# Side-chain requirements at a nanobody interface with holo-[acyl-carrier-protein] synthase

A protein surface rich in polar and charged groups poses a difficult problem for a binder. Each group it buries must give up water, and that cost has to be repaid by well-placed hydrogen bonds or by close contact with the nonpolar atoms scattered among them. The site examined here, on bacterial holo-[acyl-carrier-protein] synthase, was such a surface, assembled from helices and neighbouring loops and strands. The binder was a nanobody (VHH). All structures and binding outcomes described below were predicted by computation rather than measured.

Target sequence: MYIVGHSLKIVETRRIAKLMERLGARFETQRFTPTELNVIESNVKRIQYLTGRFATKEAILTVLGQGWSQGISWLDIEVQRMPTGEPSVVLYGNCQKIATKLGIRKWLISISHVSSCAAACAIALGTGSEPVTPKTSVS

Starting nanobody: EVQLVESGGGLVQPGRSLTLSCAASGFTGGPDWMGWYRQAPGKQRELVAAIPSGGTYVADSVKGRFTISRDNAKNSIYLQMNSLRPEDTALYYCAAYTAERSGKGYWGQGTQVTVSS

Predicted structure:
């Protein structure tokens, strides 16, 4: 296996808290699935948790070389928890198609947070050889 | 208390259609998000279609074949599934979310859809 790409994103919890206050359910339901939103925590810890999911989706999009304006929905990425406790991700729609075209077979996700921010790392793994670079780039 | 009740599943031949329905009860103002997940044996659960606040979502794997709609008066959503394929065989779950009181998600028991000849 080889690394197709990687990204680290840091997002302030206060930024997410302000968006949730201002936009309410519209912000939440347009960016997160019920699986991601169903957290039995205090509002403070819930905001920290969702900030981590937000950062994860930003990191994945960066690895895919995409922006949200390119026909990719926030709901195309669902951050899940493995039975063993570590975070994982399922991609749908155009995100899944792009990942397949890039040769991505597996994602490694790490999420950490403190009261003021959350950080997420996404590593995309593929199999086989790296893509061949065109010779014209040498001249 | 909140309940989600799915119906409309069954055994169908490839190429046929089914309509799934999910009736929600117990919500004070109606849910902010409703949608459908499915899970086939030995596979991860996947989001198929949803109606978040301010739009609709349909997974690309079923786009053009499946349509989601919502009847707010009945607090119900429907999944119209056309041109069914064997790979659509799964347990289909209705899901809902409300942002009230720190946000909460709800899931139904599921309705089985089996596509085989």
């Amino acid at each position: 296996m080889y690394i197709v790409g990687h990204s680290l994103k840091i997002v302030e919890t206060r930024r997410i808290a302000k968006l949730m206050e201002r936009l309410g359910a519209r912000f939440e339901t347009q960016r997160f699935t019920p699986t991601e939103l169903n957290v039995i925590e205090s509002n403070v810890k819930r905001i920290q948790y969702l900030t981590g999911r937000f950062a994860t989706k930003e990191a994945i999009l960066t690895v895919l070389g995409q922006g949200w304006s390119q026909g990719i929905s926030w709901l195309d990425i669902e951050v899940q928890r493995m039975p063993t406790g570590e975070p994982s991700v399922v991609l749908y729609g155009n995100c899944q198609k792009i990942a397949t075209k890039l040769g991505i077979r597996k994602w490694l996700i790490s999420i950490s947070h403190v009261s003021s921010c959350a950080a997420a790392c996404a590593i995309a793994l593929g199999t086989g050889s790296e893509p061949v670079t065109p010779k014209t780039s040498v001249s | 208390e909140v309940q989600l009740v799915e119906s409309g599943g069954g055994l169908v031949q490839p190429g046929r259609s089914l309509t799934l329905s999910c009736a929600a009860s117990g919500f004070t103002g109606g849910p902010d998000w409703m949608g459908w997940y499915r899970q086939a044996p030995g596979k991860q659960r996947e989001l198929v279609a949803a109606i978040p606040s301010g739009g609709t979502y349909v997974a690309d794997s079923v786009k053009g074949r499946f349509t989601i709609s919502r009847d707010n008066a009945k607090n119900s959503i429907y999944l119209q599934m056309n041109s069914l394929r064997p790979e659509d065989t799964a347990l289909y779950y209705c899901a809902a979310y409300t942002a009230e009181r720190s946000g909460k998600g709800y899931w139904g028991q599921g309705t089985q859809v089996t596509v085989s000849s």

Residues are numbered sequentially along each chain, without an antibody numbering scheme. Each variant carried one edit and was compared with its parent, the best design up to that point.

## CDR1 against target Thr29 and Pro34

According to the structural model, W33M greatly increased binding to the target. The original Trp33 in CDR1 lay against target Thr29 and Pro34, and methionine kept these contacts while also reaching target Leu75. Nearby, binder Tyr37 and Leu47 gained contact with target Pro34 and Thr33, respectively, whereas binder Tyr97 and Trp107 lost contact with Pro34. A flexible nonpolar chain probably followed this surface better than a broad, rigid indole, allowing the framework to settle against the target. This variant became the parent.

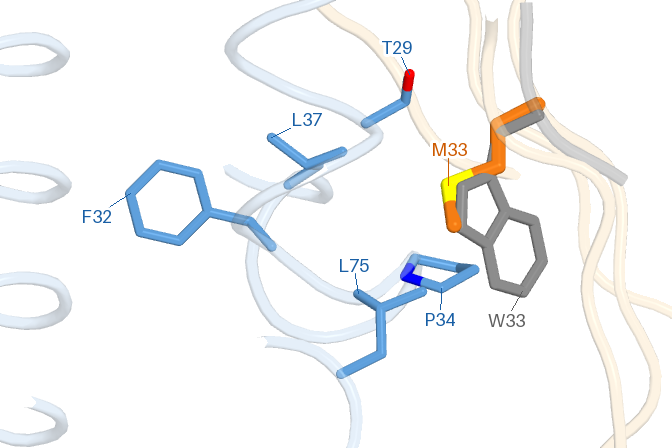
The W33M edit near target Thr29, Pro34 and Leu75, with the old side chain in gray, the new one in orange and target residues in blue. Here and below, any dashes link polar atoms that lie close in one sampled model; a bond that most other predictions lack is treated as absent in the text.

## The binder loops around target Thr29

Next to the parent, the P52V variant was predicted to bind far worse. Pro52 in CDR2 had rested against target Thr29, but with valine there the nanobody could not be placed reliably on the target. Because valine is also nonpolar and similar in size, the loss suggested a need for proline's ring, which restricts the backbone and may hold the loop in shape.

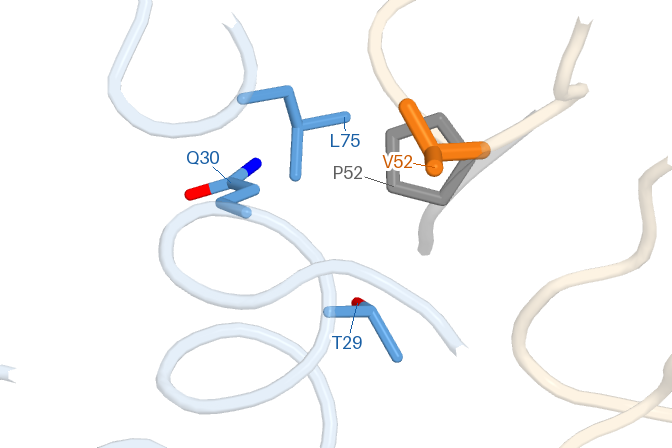
The P52V edit beside target Thr29, Gln30 and Leu75.

P52T, at the same CDR2 position, strongly disfavored modelled binding. Threonine resembles valine in shape but carries a hydroxyl that could in principle pair with that of target Thr29. No dependable complex emerged to show such a bond, and the added polarity apparently did not substitute for the proline ring.

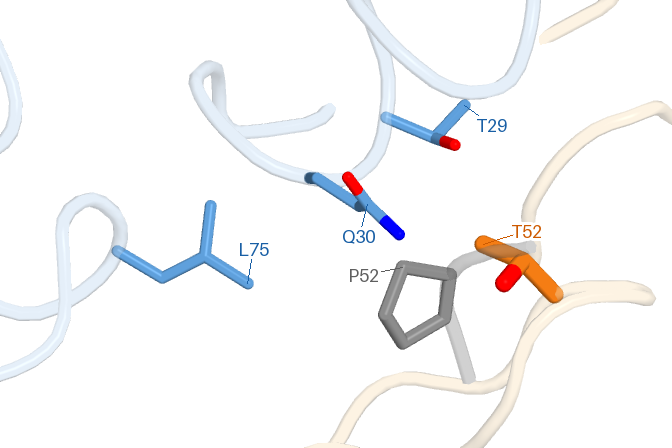
The P52T edit with target Thr29, Gln30 and Leu75.

In the model, Y97A sharply decreased binding. Tyr97 in CDR3 had formed hydrogen bonds with target Glu28 and Arg46 while lying against Thr29 and Leu37. Tyrosine suits such a mixed patch because its ring covers nonpolar atoms and its hydroxyl can both donate and accept a hydrogen bond. Alanine offered neither feature, and the binding geometry became uncertain.

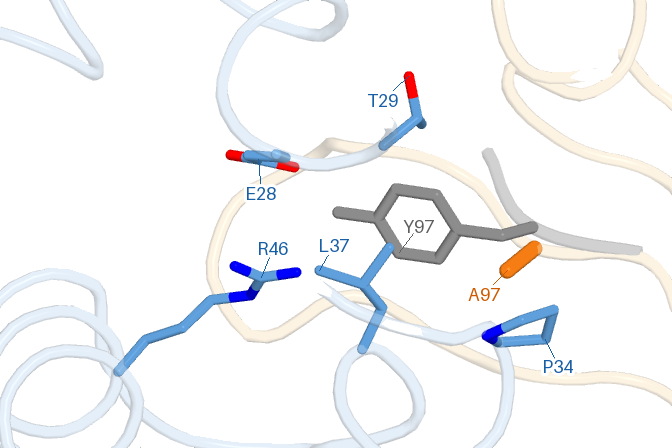
The Y97A variant laid onto the parent's pose, with target Glu28, Thr29, Leu37 and Arg46.

Compared with the parent, the P52N variant was expected to bind much more weakly. Asparagine is common in turns, but it leaves the backbone freer than proline and here put an amide where a nonpolar ring had met target Thr29. Either change might have mattered, since the predicted complex was too uncertain to distinguish them.

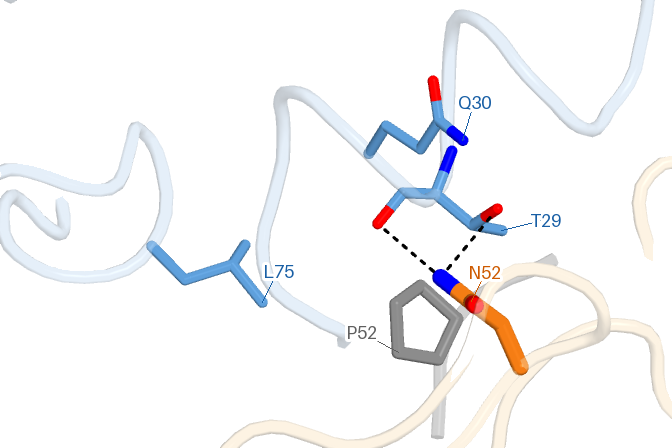
The P52N edit near target Thr29, Gln30 and Leu75.

Y97V within CDR3 heavily disfavored predicted binding and left no trustworthy arrangement of the chains. Valine retained more nonpolar bulk than alanine, but it was much shorter than tyrosine and had no hydroxyl for target Glu28 and Arg46. A small hydrophobic group therefore seemed insufficient at this position.

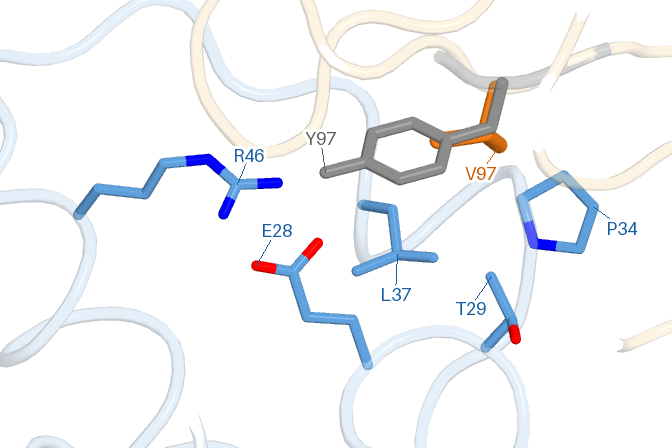
The Y97V variant superimposed on the parent's pose, with target Glu28, Thr29, Leu37 and Arg46.

According to the calculation, M33Q greatly decreased binding. Glutamine is close to methionine in length and flexibility, but its amide is costly to remove from water. Binder Met33 had touched target Thr29, Pro34 and Leu75, a largely nonpolar cluster with little to repay that cost. Although the variant could not be positioned with confidence, the comparison suggested that hydrophobicity mattered here along with shape.

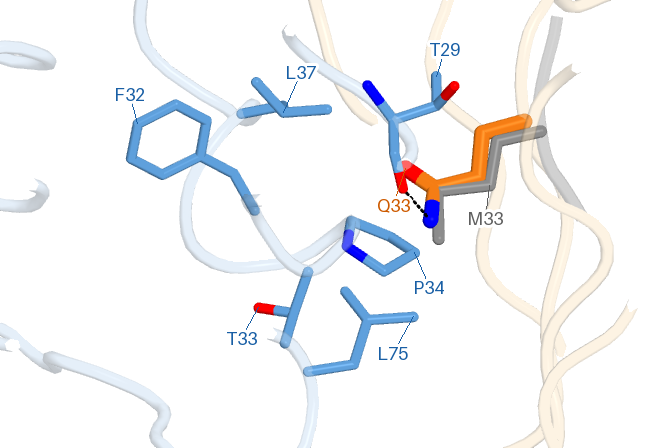
The M33Q edit among target Thr29, Pro34, Leu37 and Leu75.

## The helix bearing target Ala25 and Thr29

Relative to the parent, the D32N variant was predicted to bind worse. The edit removed a negative charge from CDR1 with little change in shape, and Asn32 touched target Ala25 just as Asp32 had. Elsewhere, binder Ala95 lost contact with target Pro34. The local contacts did not explain the decline, although a longer-range electrostatic effect was possible.

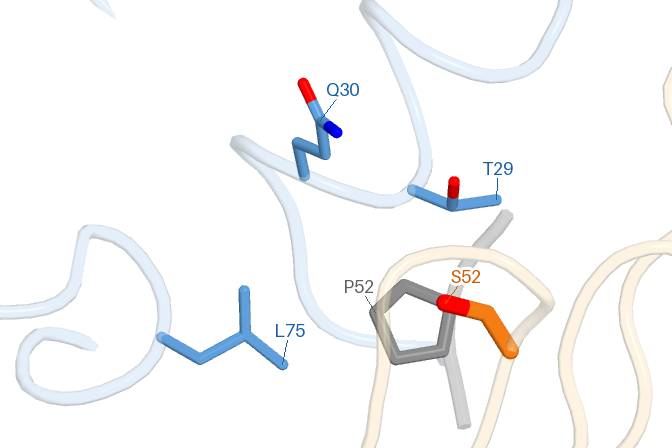

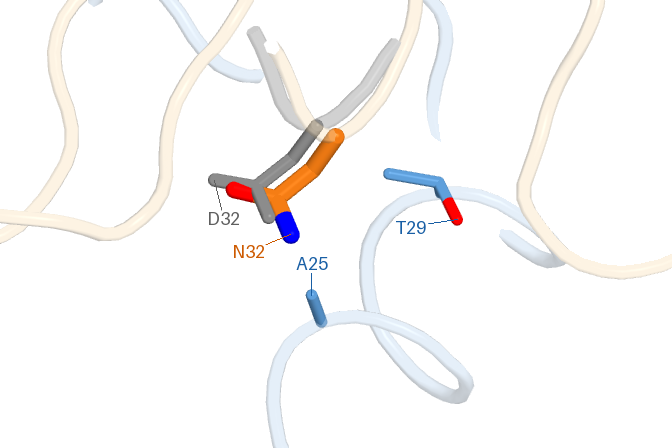

Let me not misplace the sequence of variants: the P52S variant preceded D32N and was likewise made from the parent carrying W33M. P52S within CDR2 strongly disfavored computed binding, replacing the ring that touched target Thr29 with a small polar side chain and leaving no reliable complex. Since serine is unlikely to crowd its neighbours, excess bulk could not readily account for the losses at this position.

The structural model indicated that P52D severely decreased binding. Aspartate removed the ring and introduced a negative charge beside target Thr29, where partial burial could have been costly. No credible binding mode was obtained, and because neutral replacements had also fared badly, the loss could not be assigned to charge alone.

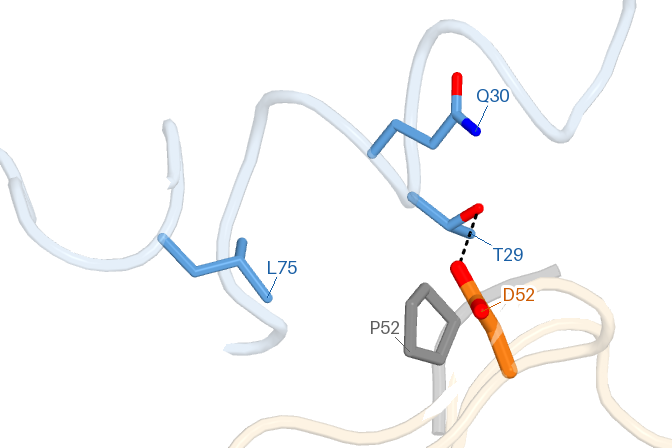
The P52D edit beside target Thr29, Gln30 and Leu75.

Next to the parent, the A99G variant had far weaker predicted binding. The methyl group of Ala99 in CDR3 had touched target Ala25, whereas glycine kept no persistent contact with the target. The penalty was large for so small a contact, suggesting that glycine's backbone freedom may also have loosened the loop carrying Tyr97.

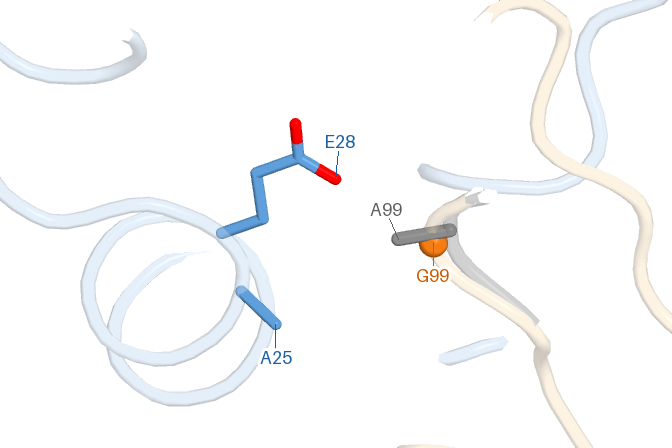
The A99G edit opposite target Ala25 and Glu28.

## The base of CDR3 near target Pro34

A95F at the start of CDR3 disfavored modelled binding. Phenylalanine met target Pro34, as alanine had, but found no additional partner, and binder Met33 lost its contact with target Leu75. The larger ring may have acted as a wedge that disturbed the neighbouring fit. Ala95 was retained.

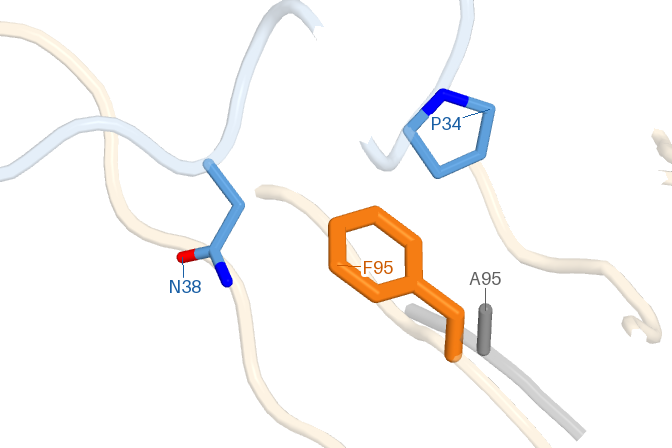
The A95F edit near target Pro34 and Asn38.

According to the model, G105T increased binding. Gly105 in CDR3 had engaged target Asn38 through a backbone hydrogen bond. Threonine preserved that bond, added a hydrogen bond to the backbone of target Pro34, and fitted against both Pro34 and Asn38. Its short side chain appeared well suited to satisfying a backbone carbonyl while covering the adjacent surface. The variant, carrying W33M and G105T, became the parent.

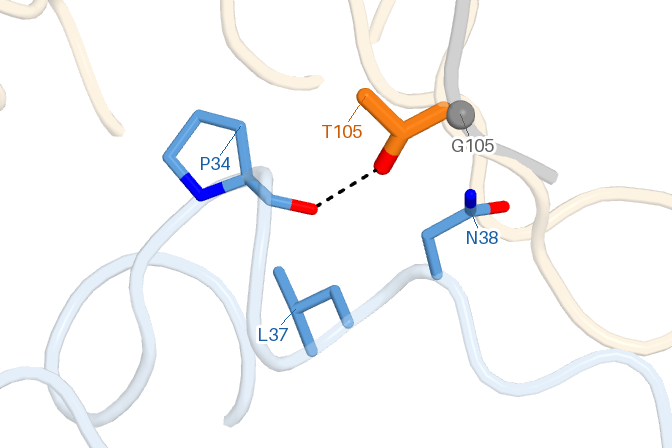
The G105T edit with target Pro34, Leu37 and Asn38.

## CDR3 facing target Glu28

Compared with this parent, the A99I variant was predicted to bind about equally well. Binder Ala99 now only grazed target Ala25 and Glu28, while isoleucine made fuller contact with both and with Gly24. The position thus had room for a larger side chain, but the extra contact brought no evident benefit, and the edit was not carried forward.

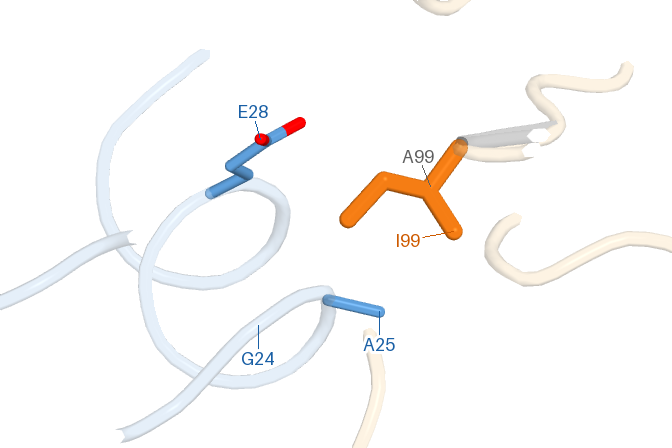
The A99I edit beside target Gly24, Ala25 and Glu28.

Y97R within CDR3 strongly disfavored predicted binding. Arginine formed a salt bridge with target Glu28 and still touched Leu37, but it lost the Thr29 contact and brought a positive charge close to target Arg46, formerly a hydrogen-bond partner. Repulsion and poorer packing probably outweighed the salt bridge, whereas neutral tyrosine could serve the acidic and basic residues at once.

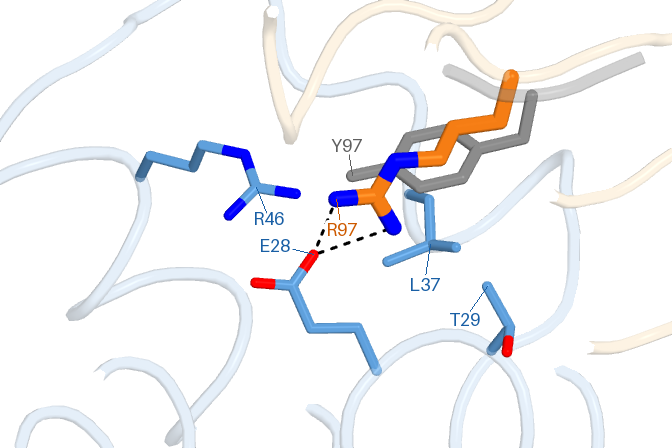
The Y97R edit among target Glu28, Thr29, Leu37 and Arg46.

## CDR2 beside target Arg26 and Gln30

In the structural model, P52Q greatly decreased binding. Glutamine made richer local contacts than proline, hydrogen bonding to the backbone and side chain of target Thr29 and lying against Thr29 and Gln30. However, neighbouring binder Ser53 lost its backbone hydrogen bonds to those residues and its contact with target Arg26. This was consistent with proline's main role being to position the rest of the loop.

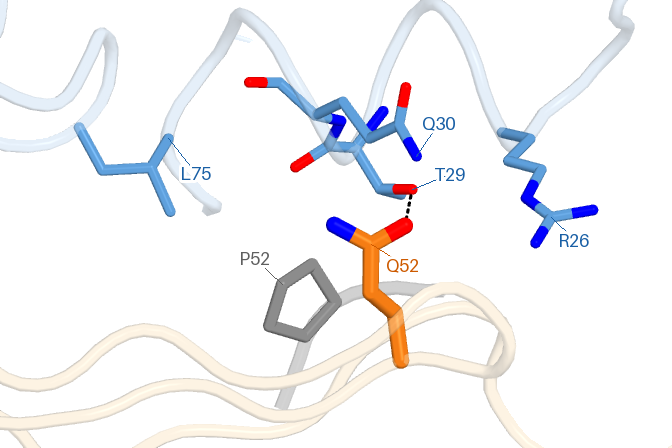
The P52Q edit with target Arg26, Thr29, Gln30 and Leu75.

Next to the parent, the G54Q variant was predicted to bind better. Gly54 in CDR2 had only brushed target Gln30, whereas glutamine lay against target Arg26 and formed a hydrogen bond with it. A long side chain ending in an amide can accept such a bond from arginine, and this gain apparently outweighed the loss of the backbone hydrogen bond between binder Ser53 and target Gln30. The edit was kept.

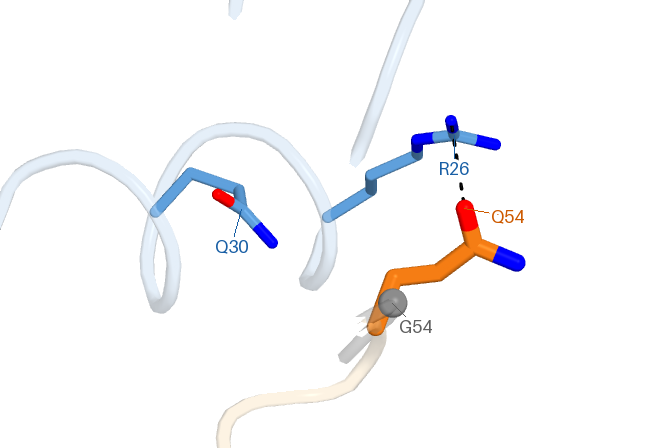
The G54Q edit near target Arg26 and Gln30.

## The interface as a whole

The best design combined W33M, G105T and G54Q. Its complex was modelled with confidence, and its predicted binding was far better than that of the starting nanobody.

Final nanobody: EVQLVESGGGLVQPGRSLTLSCAASGFTGGPDMMGWYRQAPGKQRELVAAIPSQGTYVADSVKGRFTISRDNAKNSIYLQMNSLRPEDTALYYCAAYTAERSGKTYWGQGTQVTVSS

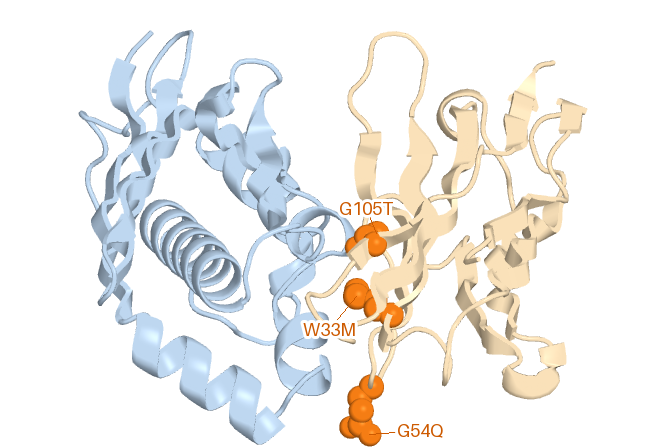
The whole final complex, with the target in pale blue, the binder in pale orange and side chains that differ from the start as orange spheres.

The predictions favored a binder that enclosed target Thr29 with a flexible nonpolar methionine at position 33, proline at 52 and tyrosine at 97, the last also bridging target Glu28 and Arg46. Around this core they favored neutral polar side chains that combined hydrogen bonding with close contact: Thr105 against target Pro34 and Asn38, and Gln54 against target Arg26. Aspartate was preferred to asparagine at binder position 32 and alanine to phenylalanine at 95, while 99 accepted alanine or isoleucine.

Other contacts supported the modelled complex but were not tested by edits. Binder Tyr37 hydrogen bonded to target Thr35 and Glu78, and binder Tyr57 to target Asp76. Framework Glu46 and Leu47 met target Tyr92, and framework Asp60 formed a salt bridge with target Lys97.

The predictions argued against a bulky indole or a polar amide at binder position 33, every tested replacement of Pro52, a short or positively charged side chain at 97, and glycine at 99. They tended to favor added contacts only where the core around target Thr29 and Pro34 remained intact.